Scientist: What surface does this nanobody cover on its target, a PD(D/E)XK endonuclease domain-containing protein from Paenibacillaceae?

The target: MNDISQQYLADAREVVIAGKLLLQGYTVSRPLSGACRYDLIAEKDGRFIKIQVKSLKRDSTYKNSPLPYPVYVLEAYSLNPVNGQKKGYTRMEVDVIVGYNHEEDCFAAVPLDDFKGKLSAVVHAKEGTRFQYFNSWQALSEV

The starting nanobody: EVQLVESGGGVVQPGGSLRLSCVASRIDVKDRIMAWYRQTPGNQRDWLATIDVNGNLKYADSVKGRFTVSRDNAKNTVYLQMNSLRPEDTALYYCRDLEDGYWGQGTLVTVSS

Colleague: Mostly the target loop from Asp59 to Leu67, plus His124 on a strand and Thr129 in another loop. The nanobody's framework and CDR2 lie against the first loop, while CDR3 reaches both patches. Numbering runs sequentially along each chain, without an antibody scheme. All structures and binding effects here are computed, not measured.

Scientist: What do Thr50→Tyr and Arg96→Leu do in the binder?

Colleague: They give a large predicted loss. Thr50 in CDR2 rests on target Pro66, while Arg96 in CDR3 forms a salt bridge with target Asp59 and contacts Thr61 and Tyr62. Leucine cannot pair charges, which may matter, but the variant has no reliable placement. The starting design stays.

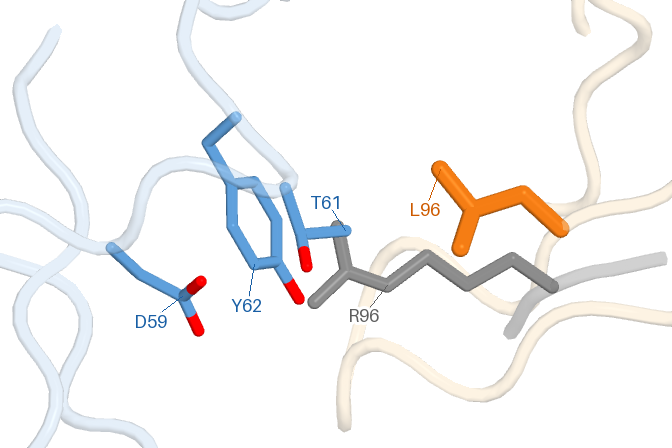
Arg96→Leu beside target Asp59, Thr61 and Tyr62, with the old side chain gray, the new orange and target residues blue. Here and below, any dashes link polar atoms that lie close in one sampled model; some don't hold up in repeat predictions, and the text doesn't count them.

Scientist: And Glu99→Leu with Gly101→Leu, in CDR3?

Colleague: Predicted affinity rises, making this the best design so far. Position 99 keeps its backbone hydrogen bonds to target His124 and Thr129. Gly101 hardly reaches the target, whereas Leu101 settles against its Asp59, Val71 and Val122. Covering those valines plausibly outweighs binder Leu98 losing contact with target Tyr62, though neither replacement is tested alone.

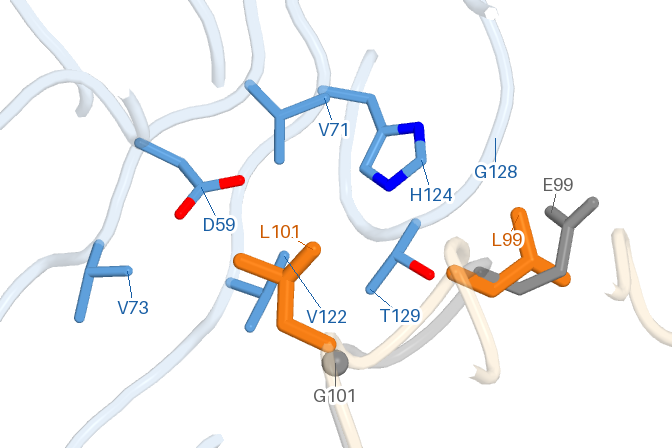
Glu99→Leu and Gly101→Leu near target Asp59, Val71, Val122, His124 and Thr129.

Scientist: Building on that, Val53→Gln and Asp100→Glu?

Colleague: The modelled interaction gets stronger, and both carry forward. Position 53 in CDR2 makes no lasting contact either way. Asp100 only grazes target Val122 and Thr129, but glutamate, one carbon longer, forms a salt bridge with target Arg130. That reach is the likelier explanation.

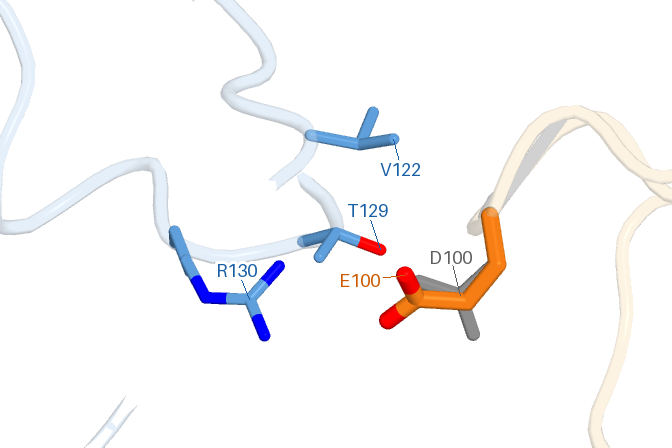
Asp100→Glu with target Val122, Thr129 and Arg130.

Scientist: How about Leu98→Thr and Leu99→Met?

Colleague: Predicted binding is sharply reduced, so neither is kept. Leu98 in CDR3 nestles against target Pro66 and Leu67, with its backbone bonded to His124. Smaller, polar threonine may cover that nonpolar patch poorly, but no dependable arrangement emerges to check.

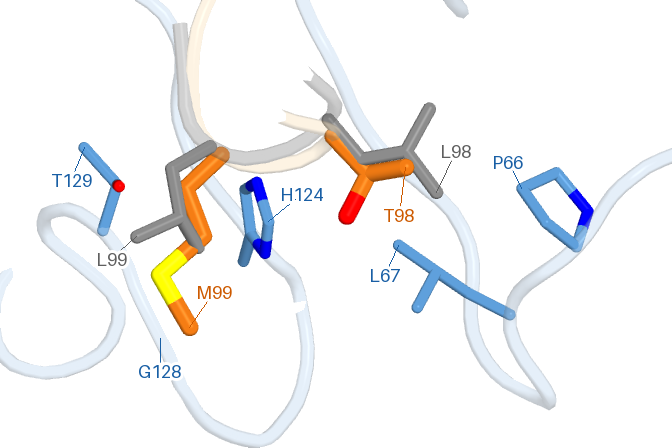
Leu98→Thr and Leu99→Met near target Pro66, Leu67, His124 and Thr129.

Scientist: What follows from Arg96→Lys and Leu101→Glu?

Colleague: A large predicted loss, with the binding position uncertain. Both original residues contact target Asp59. Lysine keeps the charge but lacks arginine's forked hydrogen-bonding group, and glutamate would bring negative charge beside that aspartate and the valines. Either could hurt.

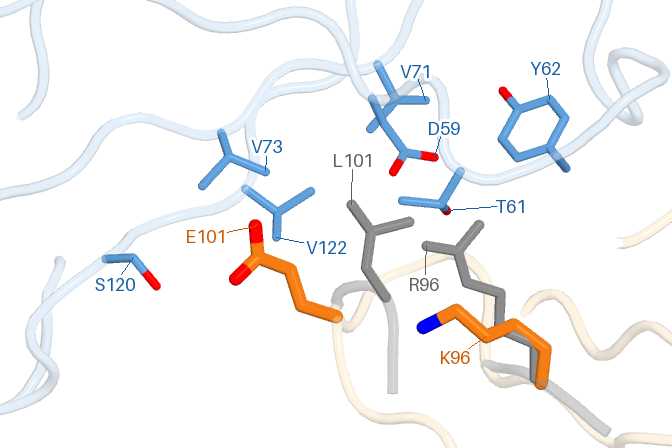
Arg96→Lys and Leu101→Glu, laid onto the earlier design's pose, near target Asp59, Val71 and Val122.

Scientist: And a round with Lys58→Val and Arg96→Glu?

Colleague: Predicted affinity falls steeply. Lys58 in CDR2 only brushes target Pro66, so suspicion rests on position 96, where glutamate could repel target Asp59 instead of pairing with it. The new contacts cannot be assigned confidently.

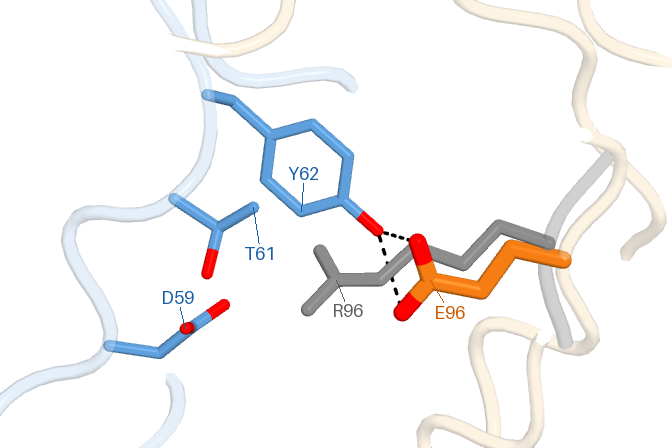
Arg96→Glu beside target Asp59, Thr61 and Tyr62.

Scientist: What about Leu99→Glu and Glu100→Asp?

Colleague: The pair is predicted to impair binding and is dropped. Glu99 keeps the backbone bond to target His124 and now bonds to Thr129 through its side chain instead. The shorter Asp100 loses the salt bridge to target Arg130, the probable cost.

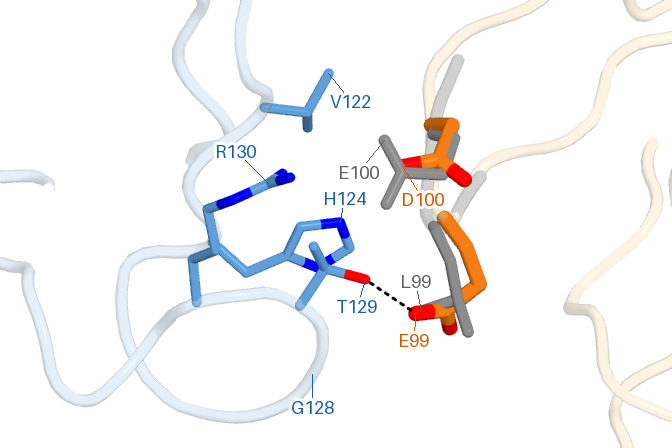
Leu99→Glu and Glu100→Asp with target His124, Thr129 and Arg130.

Scientist: Leu98→Gln together with Tyr102→Leu?

Colleague: The modelled interaction gets much weaker, leaving no trustworthy placement. Glutamine would put a polar group against target Pro66 and Leu67, and leucine lacks the hydroxyl of Tyr102, a CDR3 residue that hydrogen-bonds to target Lys118. Both may contribute.

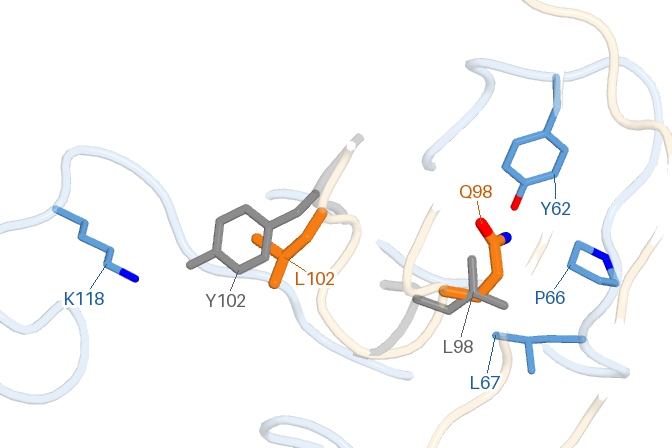
Leu98→Gln and Tyr102→Leu near target Pro66, Leu67 and Lys118.

Scientist: How do Leu98→Ile and Leu99→Gln fare?

Colleague: They bring a large predicted loss. Ile98 still touches target Pro66 and Leu67 but loses its backbone bond to His124. Gln99 keeps its bond to target His124 and loses Thr129. Perhaps isoleucine's branching near the backbone shifts the loop.

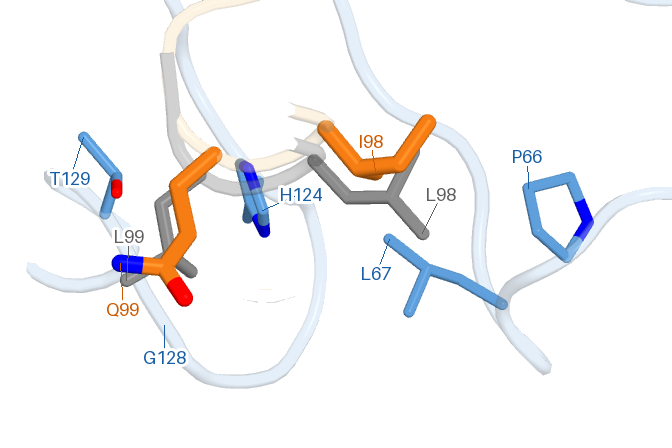
Leu98→Ile and Leu99→Gln beside target Pro66, Leu67, His124 and Thr129.

Scientist: And Leu98→Ile with Leu99→Pro?

Colleague: Predicted binding is greatly reduced, and the complex is too uncertain to read. Both leucines bond to target His124 through their backbones. Proline has no amide hydrogen and restricts backbone shape, so it could disrupt that pairing.

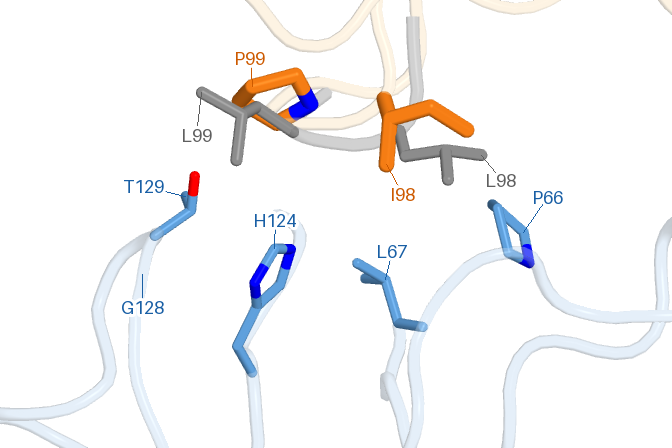
Leu98→Ile and Leu99→Pro with target Pro66, Leu67, His124 and Thr129.

Scientist: What of Ile33→Leu, in CDR1, and Leu99→Ile?

Colleague: Predicted affinity falls. Either residue at 33 leans on target Leu67. Ile99 holds the backbone bond to target His124 but not Thr129, which may explain the decline.

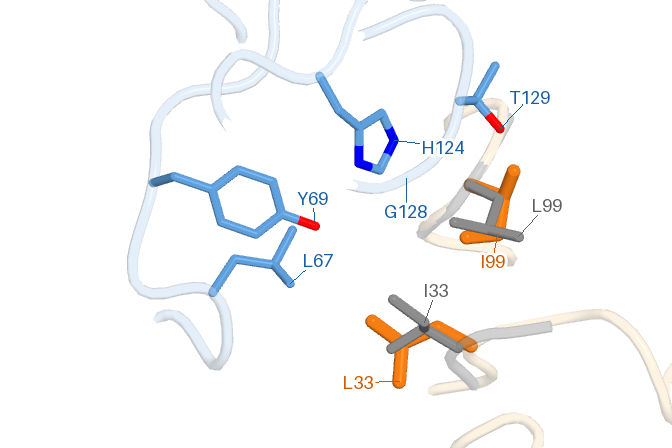
Ile33→Leu and Leu99→Ile near target Leu67, His124 and Thr129.

Scientist: Suppose Leu99→Ile comes with Leu101→Trp?

Colleague: That is predicted to impair binding severely. Tryptophan may be too bulky for leucine's place against target Val71 and Val122, and Ile99 may again disturb the bond to target Thr129. Without a credible placement, both remain guesses.

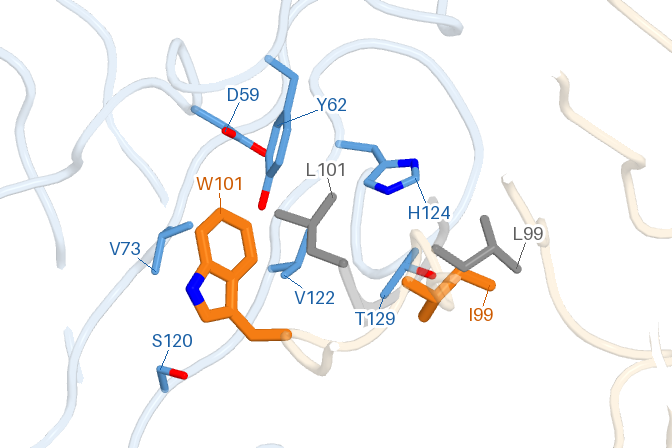
Leu99→Ile and Leu101→Trp beside target Asp59, Val122, His124 and Thr129.

Scientist: What happens with Thr50→Ala and Leu99→Glu?

Colleague: Predicted binding is improved, and this becomes the best design so far. Ala50 sits against target Pro66, which threonine only skims in the preceding design. Glu99 keeps both backbone bonds and adds side-chain hydrogen bonds to the backbone and side chain of target Thr129. Either replacement could help. The earlier loss with Glu99 may therefore reflect its partner, Asp100.

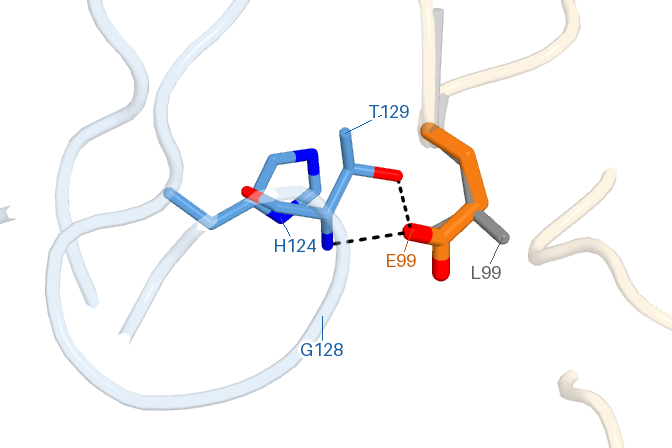
Leu99→Glu with target His124, Gly128 and Thr129.

Scientist: From there, Leu101→Lys and Tyr102→Ser?

Colleague: Predicted affinity falls sharply. Lys101 leaves leucine's site for target Val73 and Ser120, pairing with Glu75 but nearing the like-charged Lys86. Ser102 loses the bond to target Lys118. Binder Gln44 and Asp46 gain contacts with target Lys63, while binder Glu99 loses its backbone bonds, suggesting a shifted interface.

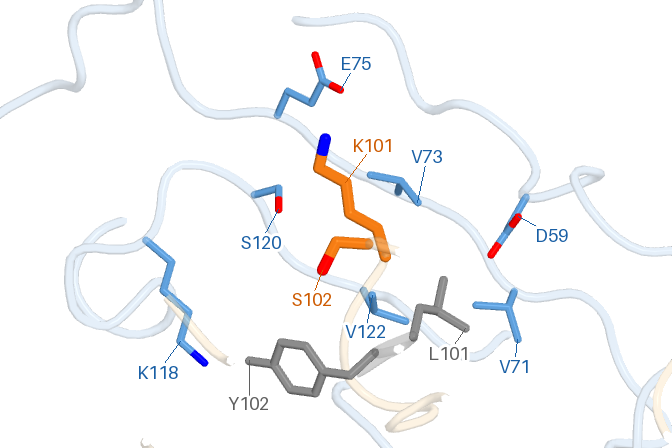
Leu101→Lys and Tyr102→Ser near target Val73, Glu75, Lys118 and Ser120.

Scientist: And Arg96→Lys with Leu101→Phe?

Colleague: The modelled interaction gets far weaker. Lys96 makes no stable contact, so positive charge alone seems insufficient to hold target Asp59. Phe101 still touches that aspartate but trades target Val71 and Val122 for Thr61 and Val73. Binder Glu99 again loses its backbone bonds.

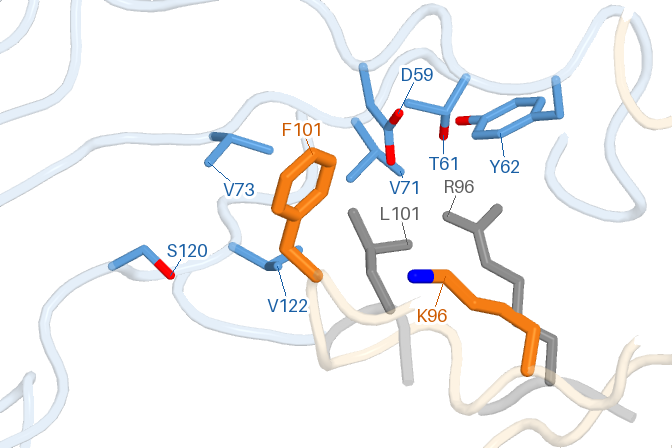
Arg96→Lys and Leu101→Phe beside target Asp59, Thr61, Val71, Val73 and Val122.

Scientist: How about Glu99→Met and Glu100→Leu?

Colleague: This round gives a predicted loss. Met99 retains the backbone bonds but not the side-chain bonds to target Thr129, and Leu100 cannot pair with target Arg130. A new salt bridge from binder Asp46 to target Lys63 apparently does not compensate.

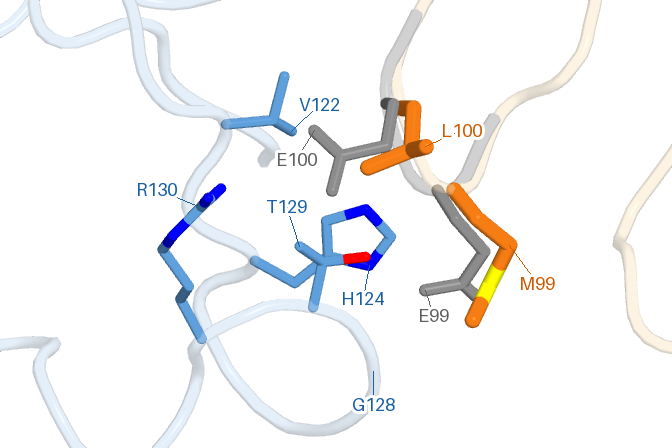
Glu99→Met and Glu100→Leu with target His124, Thr129 and Arg130.

Scientist: Glu99→Asn and Leu101→Tyr?

Colleague: Predicted binding is much reduced. Asn99 keeps a side-chain bond to target Thr129 but loses the backbone pairing. Tyr101 retains target Asp59 and Val122 while exchanging Val71 for Thr61 and Val73. Its ring may displace CDR3.

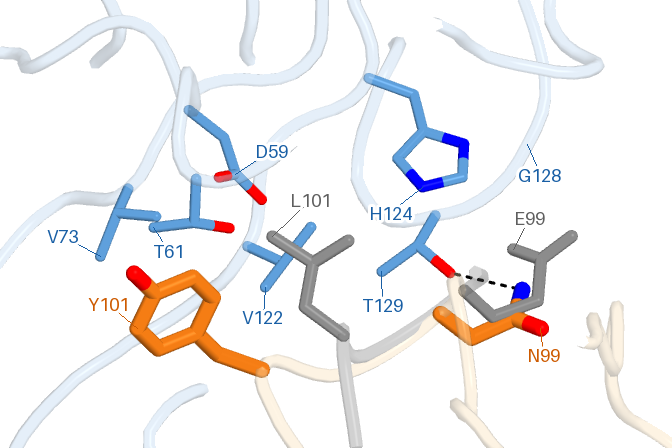
Glu99→Asn and Leu101→Tyr near target Asp59, Thr61, Val73, Val122 and Thr129.

Scientist: And Leu98→Phe with Glu99→Gly?

Colleague: They are predicted to impair binding. Phe98 preserves leucine's contacts, but Gly99 keeps only a backbone bond to target Thr129. Losing glutamate's other hydrogen bonds, and loosening the loop, is a plausible cause.

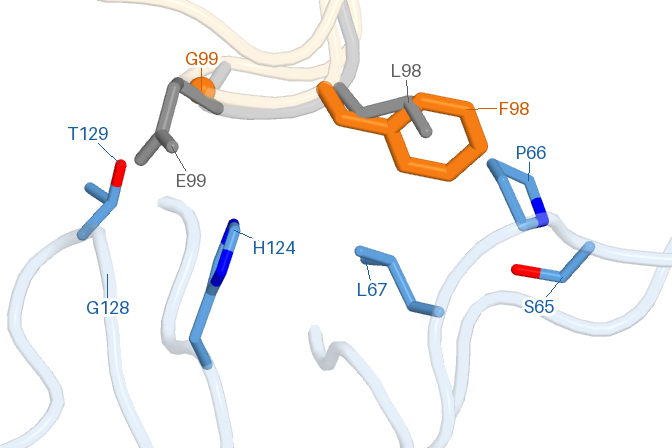
Leu98→Phe and Glu99→Gly beside target Pro66, Leu67, His124 and Thr129.

Scientist: Which design is best overall?

Colleague: The one carrying Thr50→Ala, Val53→Gln, Asp100→Glu and Gly101→Leu, with position 99 back at glutamate. Its predicted gain over the start is large, and confidence in its interface is moderate.

Its sequence: EVQLVESGGGVVQPGGSLRLSCVASRIDVKDRIMAWYRQTPGNQRDWLAAIDQNGNLKYADSVKGRFTVSRDNAKNTVYLQMNSLRPEDTALYYCRDLEELYWGQGTLVTVSS

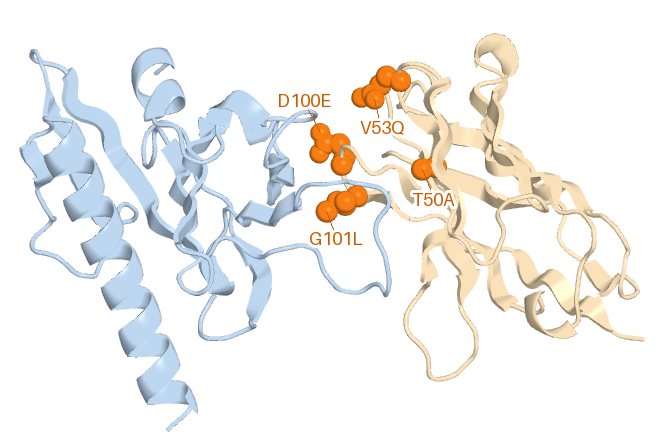
The whole final complex, target pale blue and binder pale orange, with side chains that differ from the start as orange spheres.

Scientist: So what does this target want from a binder?

Colleague: The predictions favor a CDR3 combining well-placed charges with medium-sized nonpolar side chains. Arg96 pairs with target Asp59, and Glu100 reaches target Arg130. Leu98 covers target Pro66 and Leu67, while Leu101 fits target Val71 and Val122. Position 99 needs its backbone aligned with target His124 and Thr129; leucine allows that, and glutamate adds side-chain bonds. Tyr102 bonds to target Lys118, and outside CDR3, binder Trp47 and Ala50 rest on target Pro66.

Because replacements come in pairs, individual preferences are inferences. Still, the predictions favor keeping arginine at 96, even over lysine, and avoiding polar or beta-branched residues at 98, a shorter or nonpolar residue at 100, aromatic or charged residues at 101, and anything that breaks the backbone hydrogen bonds of 98 and 99.